Nanobody design against a Bacteroidota cupin

This site mixes hydrophobic side chains, exposed backbone and charged groups on neighbouring strands and loops, so a binder has to cover nonpolar surface while satisfying the polar atoms beside it. The target is a quercetin dioxygenase-like cupin family protein from Bacteroidota, possibly a single domain of it. All structures and outcomes here are computed, not measured.

Target sequence: MKQSKEFLLHKEIAVETVGNGVTRQIFGYNSQILLAKITFEKGSIGDVHQHPHVQTSYIESGKFEVMINNSKQILEKGDGFFVPGDTDHGVVCLEAGVIIDTFTPAREDFLK

Starting nanobody: DVQLVESGGGLVQPGGSLRLSCAASGRTSRIWIMGWFRQAPGKAREFVVAILWSGITFDAVSLEGRFTISRDNAKNTVYLQINSLRPEDTAVYYCASDGPGTYSSLDSEEGYEYWGQGTLVTVSS

Folding the sequences together gives this model.
């Protein structure tokens, strides 16, 4: 797996539709780490799933209800959440917005 | 797994009201989102309303607030209050709940994994 450029300008990064009302831009990465910007329309869902990657996430804008295992919390701009490896988590977009996700190791499934 | 059972359907006069219930059983700790869909004779199933565990709701715009969902998390039950019933509200009403999957949206069937068998609401003059 290669690595990204050092400087990542949002206007130059491809926007990928990954679901109904959900888009993704892949920012910086190498084999050890990946950062993605996920844009959600109101009412869109990141369904509950799990992966071995450790994830830390930051709410750049909007409002989300986030589930981690059986715990649920409403998060808004300025909030964050942490997902250990192999832990169920999901989001529902309450107000259109953006989540910044970082994974270690890199989500190679995103790099096709 | 999750099982959903609807109740409360029946025959009503135009302008009347009904309250539908949907009881969930099984692995209910997975239930985050519950919703109602309906299917009129000869039509595709359409979204009515959804409710999150927090009580936040999302309504189909075309229904103009005549449908109110509420939720009792302790009983794993959601309710759909239907007011000012019209003949075009005649349909089988389905309860649905979320499960594992990919990105989707609250107003699409793909956002829901578990479905009840439906309860018939008939509005006749």
């Amino acid at each position: 797996m290669k690595q990204s450029k050092e400087f990542l300008l949002h206007k130059e990064i491809a926007v990928e539709t990954v679901g109904n009302g959900v888009t993704r831009q892949i920012f910086g990465y190498n084999s050890q780490i990946l950062l993605a910007k996920i844009t959600f329309e109101k009412g869109s869902i990141g369904d509950v799933h799990q992966h071995p990657h450790v994830q830390t996430s930051y709410i750049e804008s909007g409002k989300f209800e986030v589930m981690i295992n059986n715990s649920k919390q409403i998060l808004e701009k300025g909030d964050g959440f942490f997902v250990p490896g192999d832990t169920d988590h999901g989001v529902v977009c309450l107000e259109a917005g953006v989540i910044i996700d970082t994974f270690t190791p890199a989500r190679e499934d995103f790099l096709k | 797994d999750v099982q959903l059972v609807e109740s409360g359907g029946g025959l009503v006069q135009p302008g009347g009201s009904l309250r539908l219930s949907c009881a969930a059983s099984g692995r209910t700790s997975r239930i985050w989102i519950m919703g109602w869909f309906r299917q009129a004779p000869g039509k595709a199933r359409e979204f009515v309303v959804a409710i999150l565990w927090s009580g936040i709701t999302f309504d189909a715009v075309s229904l103009e607030g005549r449908f109110t969902i509420s939720r009792d998390n302790a009983k794993n039950t959601v309710y759909l209050q239907i007011n000012s019933l019209r003949p075009e509200d005649t349909a089988v009403y389905y309860c649905a709940s979320d499960g594992p999957g990919t990105y989707s949206s609250l107003d699409s069937e793909e956002g829901y994994e578990y479905w009840g068998q439906g309860t018939l609401v008939t509005v006749s003059s």

Numbering is sequential along each chain, not an antibody scheme. At the start, binder W32 in CDR1 lies across target V48, M67, V92 and their neighbours and hydrogen-bonds to E65. CDR2 reaches target E65, K72 and L94, while CDR3 follows the target backbone from G43 to D47. Each candidate mutates the running best, initially this starting nanobody.

Candidate 1. The mutation is W to K at position 53 in CDR2, where the tryptophan rests against target K72. The variant is predicted to lose much of its affinity. The model cannot place it reliably, and repulsion between the new lysine and target K72 is a plausible cause.

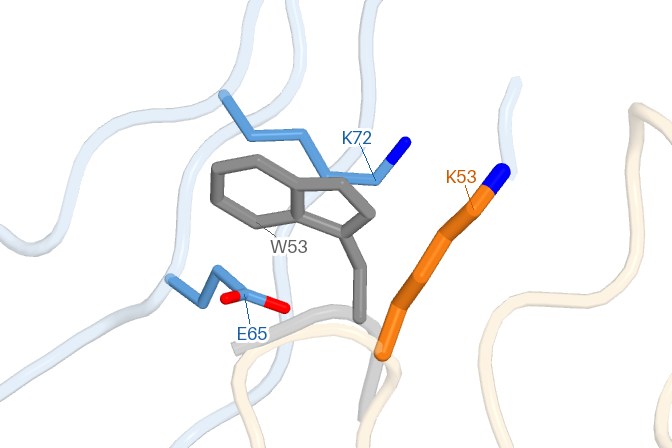
W to K at position 53 beside target E65 and K72, with the old side chain gray, the new one orange and target residues blue. Throughout, dashed lines are the polar contacts of just the one model drawn; the text follows the consensus of the predictions, so the two can differ.

Candidate 2. S to D at position 29 changes a CDR1 serine that grazes target N70 and K72. This one is flagged as probably indistinguishable from the running best. The aspartate hydrogen-bonds to target N70, but binder T102 loses its backbone bond to target D47, so the changes may cancel. The serine stays.

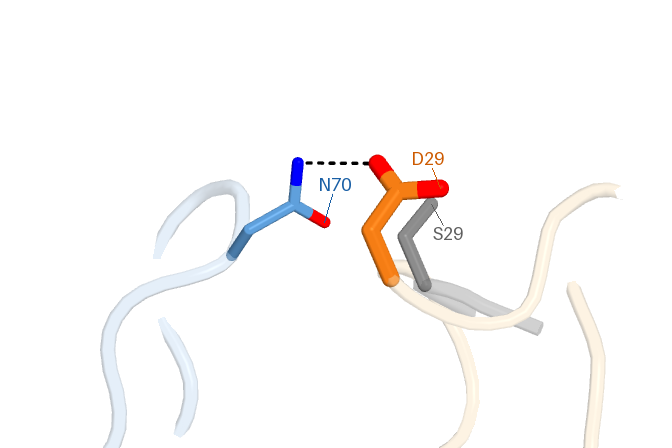
S to D at position 29, with target N70.

Candidate 3. I to L at position 33 alters a CDR1 side chain seated on target I45 and V92. The predicted effect is affinity-reducing. Leucine only brushes I45, and binder F58 leaves target G43, although binder R30 gains contact with target D88. The two isomers are alike in size, so isoleucine's shape probably fits this patch better.

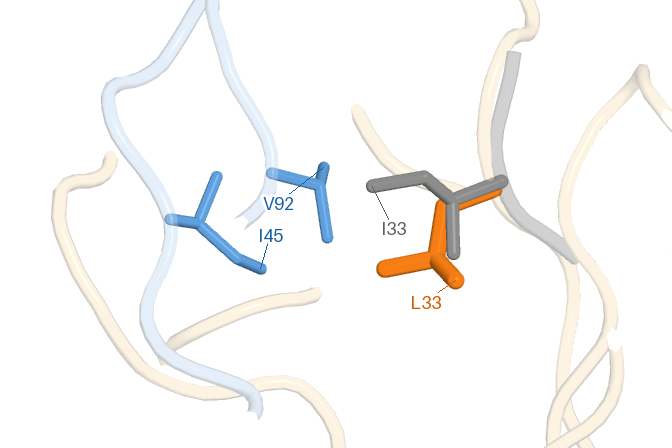
I to L at position 33, with target I45 and V92.

Candidate 4. L to I at position 106 changes a CDR3 residue that bonds backbone to backbone with target G43 and contacts G43, I45 and V92. The variant is expected to gain affinity and becomes the running best. Isoleucine keeps the G43 and I45 interactions, while binder F58 takes up contact with V92 and binder S105 loses its hydrogen bond to target N20. Branching at the beta carbon may favor the extended backbone and leave room for F58.

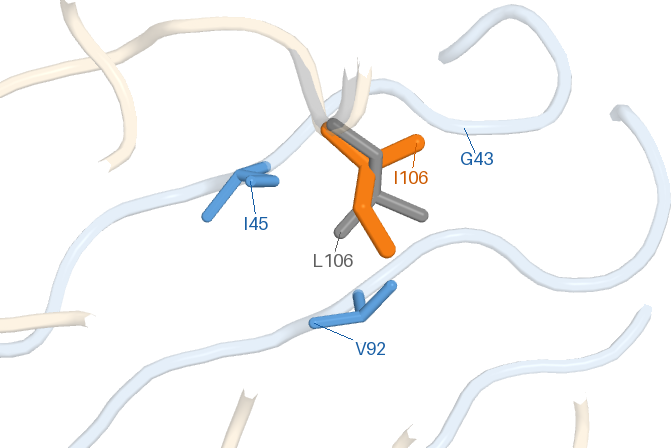
L to I at position 106, with target G43, I45 and V92.

Candidate 5. Two CDR3 mutations come together, P to G at position 100 and T to S at position 102. The proline skims target V48, and the threonine's backbone bonds to target D47. The pair is flagged as probably looser than the running best. S102 keeps that bond, G100 just reaches D47, and binder G101 adds a backbone bond to it. The contacts do not explain the loss, though both mutations may make the loop more flexible.

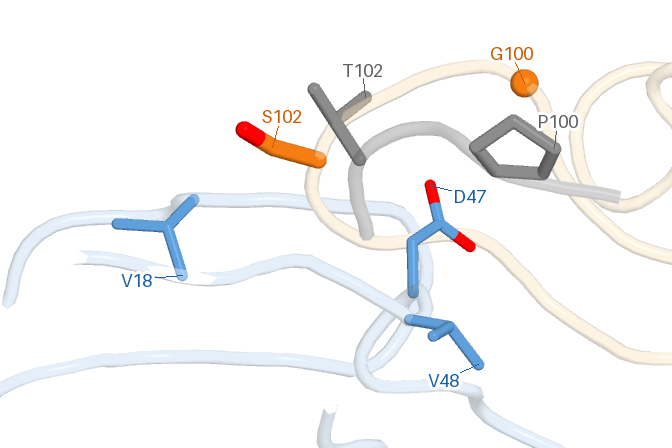
P to G at position 100 and T to S at position 102, with target V18, D47 and V48.

Candidate 6. I to R at position 56 in CDR2 accompanies G to T at position 101 in CDR3. The isoleucine leans on target L94, and the glycine lightly meets target D47, V48 and H49. Together they are predicted to be strongly affinity-reducing. No reliable complex emerges. A charge beside L94 or crowding at position 101 could each be responsible.

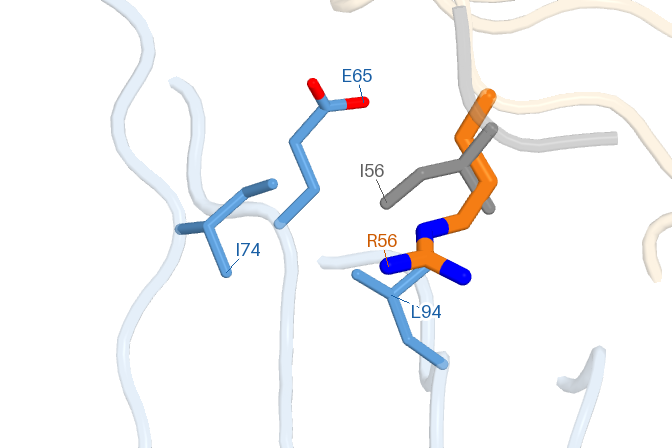
I to R at position 56, with target E65, I74 and L94.

Candidate 7. F to S at position 58 replaces a CDR2 ring that spans target K42, G43, V92 and L94. The model expects a large loss of affinity and finds no convincing binding mode. A small polar serine presumably leaves this broad patch uncovered.

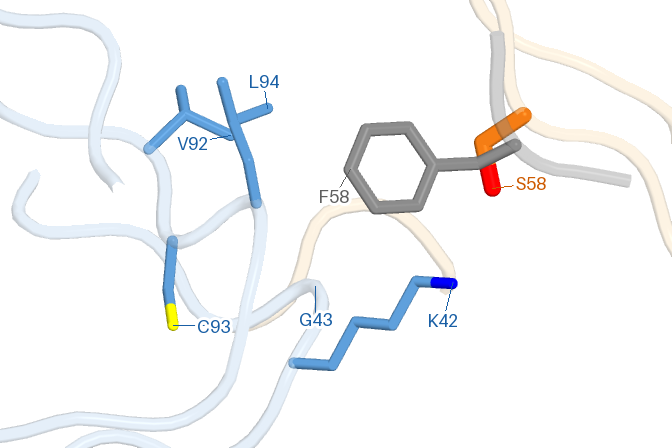
F to S at position 58, with target K42, G43, V92, C93 and L94.

Candidate 8. L to Y at position 52 in CDR2 is paired with S to I at position 104 in CDR3. The leucine contacts target E65 and V92, while the serine pairs its backbone with target I45 and hydrogen-bonds to D47. The pair is flagged as probably far looser than the running best. Its placement is uncertain. Both mutations add bulk, and isoleucine lacks the serine hydroxyl, but their effects cannot be separated.

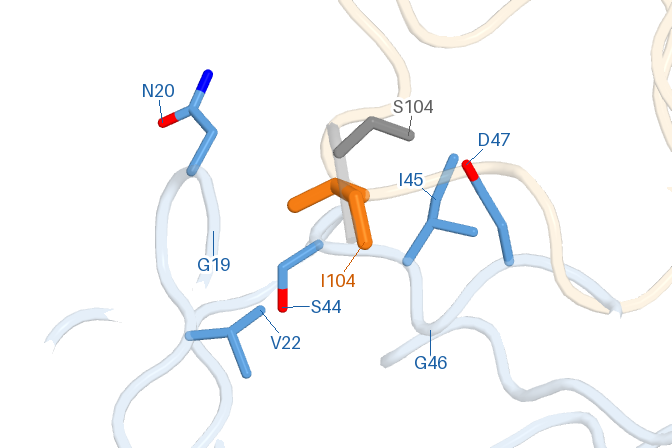
S to I at position 104, laid onto the earlier design's pose, with target G19, N20, V22 and S44 to D47.

Candidate 9. P to R at position 100 replaces the CDR3 proline at the edge of target V48. The prediction is affinity-enhancing, and this becomes the running best. Arginine forms a salt bridge with target D88, a likely source of the gain, since its long side chain can reach a charge that proline cannot. Elsewhere, binder I56 picks up target I74 and binder S105 slips off target N20.

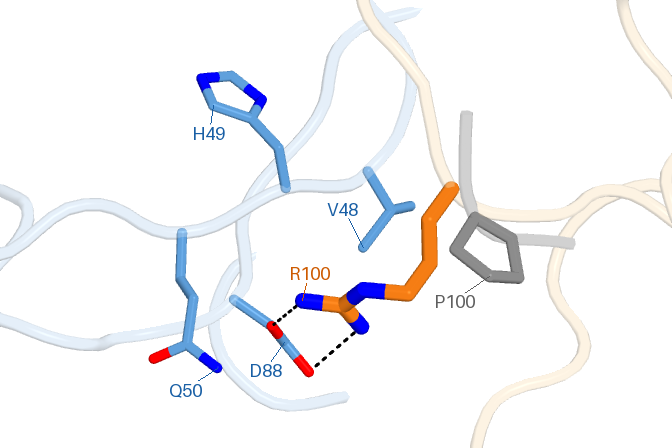
P to R at position 100, with target V48, H49, Q50 and D88.

Candidate 10. F to L at position 58 comes with Y to N at position 103. The CDR2 phenylalanine covers target K42, G43, V92 and L94, and the CDR3 tyrosine covers target V18, V22, F40 and G46. The variant is predicted to lose affinity heavily. Leucine retains only K42, and asparagine trades the ring's packing for hydrogen bonds to target V18 and D47. These bonds apparently cannot replace the nonpolar coverage, though each mutation's share is unknown.

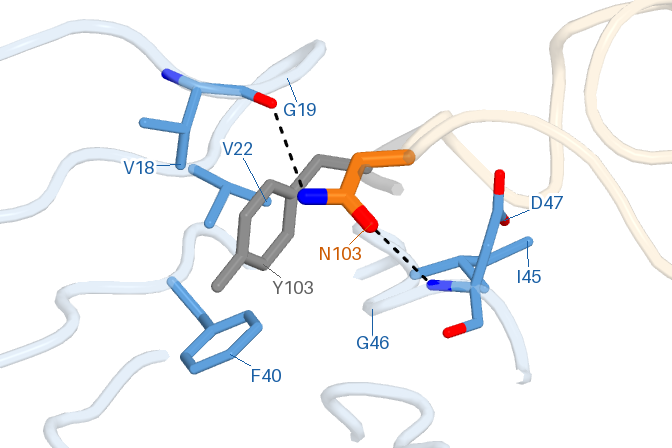
Y to N at position 103, with target V18, G19, V22, F40, I45, G46 and D47.

Candidate 11. R to S at position 30 in CDR1 joins D to Q at position 98 in CDR3. The old residues make only glancing contact, with target N70 and V48 respectively. The pair is flagged as probably tighter and becomes the running best, carrying both mutations forward. The new residues graze the same partners, so contacts do not explain the gain, and neither mutation can be credited alone.

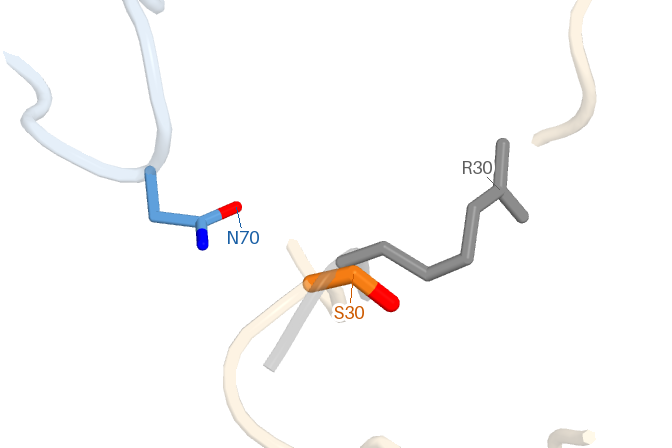
R to S at position 30, with target N70.

Candidate 12. S to Y at position 104 changes the CDR3 serine that bonds to target D47 and to the backbone of I45. The computed effect is sharply affinity-reducing. Tyrosine keeps the backbone pairing and lies against I45 but loses the D47 bond, and binder T102 and Y103 also lose backbone bonds to D47. The small hydroxyl side chain probably helps seat this whole stretch of loop.

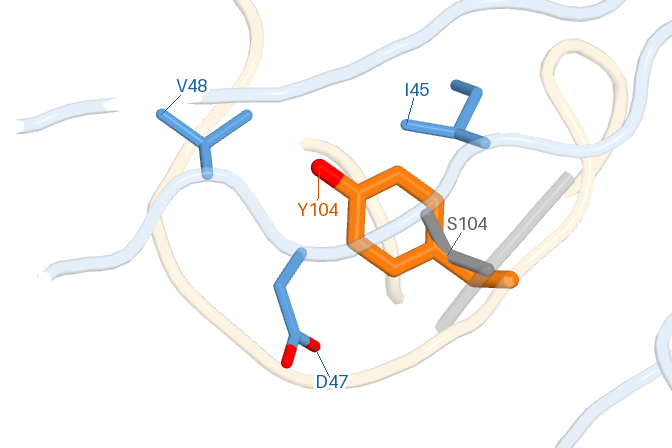
S to Y at position 104, with target I45, D47 and V48.

Candidate 13. R to G at position 100 is combined with S to N at position 104. In CDR3, the arginine bridges to target D88 and the serine bonds to target I45 and D47. The variant is expected to bind far more weakly. G100 makes a backbone bond to D47 and N104 still pairs with I45, but the salt bridge and the serine's D47 bond are gone. Binder residues 101 to 103 also lose backbone bonds to target V48 and D47. New contacts from binder I33 to target I45 and binder S105 to target N20 seem too little to compensate.

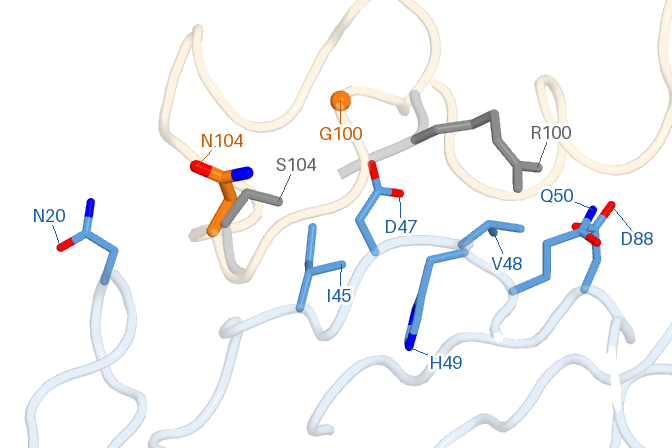
R to G at position 100 and S to N at position 104, with target N20, I45, D47 to Q50 and D88.

Candidate 14. I to Y at position 56 changes the CDR2 residue beside target L94. It is flagged as probably level with the running best. Tyrosine keeps the contact and adds a hydrogen bond to the L94 backbone, which may merely replace one to water. The isoleucine stays.

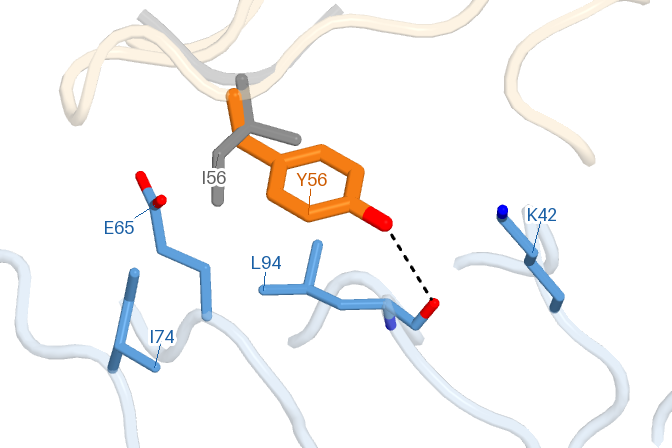
I to Y at position 56, with target K42, E65, I74 and L94.

Candidate 15. I to T at position 106 alters the CDR3 residue that pairs with the backbone of target G43 and contacts G43 and I45. The prediction is roughly affinity-neutral. Threonine preserves these interactions and adds a hydrogen bond to the G43 backbone. It is also beta-branched, which suggests that shape matters more here than hydrophobicity. The running best is unchanged.

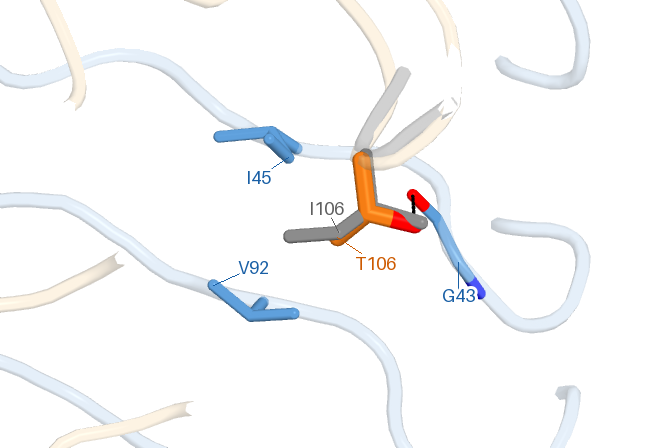
I to T at position 106, with target G43, I45 and V92.

Candidate 16. W to G at position 53 comes with S to T at position 54, both in CDR2. The tryptophan touches target K72, and the serine hydrogen-bonds to target E65. The variant is expected to keep about the affinity of the running best, and is not carried forward. Both new residues bond to E65 through their backbones, while threonine keeps the side-chain bond and contacts E65, K72 and I74. The ring seems dispensable in this pairing, consistent with charge being the trouble in candidate 1.

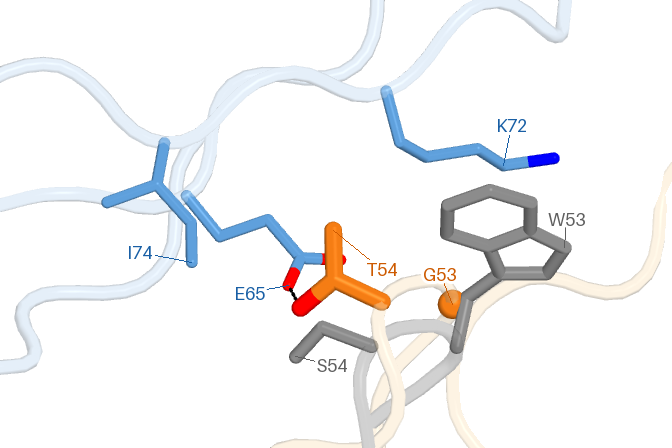
W to G at position 53 and S to T at position 54, with target E65, K72 and I74.

Candidate 17. R to G at position 100, now alone, replaces the CDR3 arginine that bridges to target D88. It is flagged as probably looser than the running best. Glycine only skims target D47 and V48, and binder G101 and Y103 lose backbone bonds to V48 and D47 respectively, although Y103 gains target I38. The arginine likely steadies the loop as well as pairing charges. The loss is smaller than in candidate 13, implying that S to N at position 104 adds its own cost there.

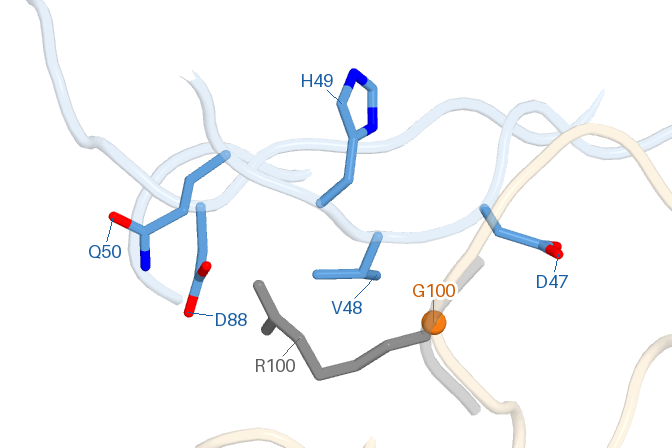
R to G at position 100, with target D47, V48, H49, Q50 and D88.

The best design overall is candidate 11, which has a confidently modelled interface and is predicted to bind far better than the start. It carries R to S at position 30, D to Q at position 98, P to R at position 100 and L to I at position 106.

Final nanobody: DVQLVESGGGLVQPGGSLRLSCAASGRTSSIWIMGWFRQAPGKAREFVVAILWSGITFDAVSLEGRFTISRDNAKNTVYLQINSLRPEDTAVYYCASQGRGTYSSIDSEEGYEYWGQGTLVTVSS

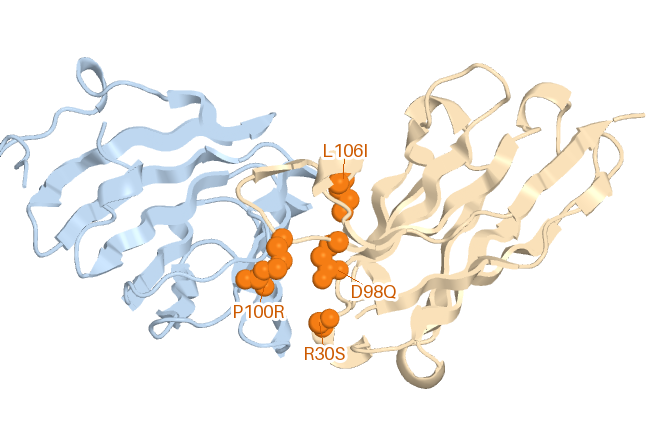
The final complex, with the target pale blue, the binder pale orange and side chains that differ from the start as orange spheres.

The predictions favor a binder that covers the hydrophobic strands and holds CDR3 against the target backbone from G43 to V48. Coverage comes from F58 across target V92 and L94, Y103 over target V18, V22 and F40, and I33 and L52 at target V92. Binder W32 is also central, though it is never varied, and Y103 and L52 are tested only in pairs. In CDR3, the model prefers arginine at position 100 for target D88, a small serine at 104 for target D47, and beta-branched isoleucine or threonine at 106. In CDR2, position 54 offers a hydroxyl to target E65, and position 56 accepts isoleucine or tyrosine. The predictions argue against lysine at position 53, leucine at 33, glycine at 100, larger residues at 104, and giving up aromatic coverage for extra hydrogen bonds.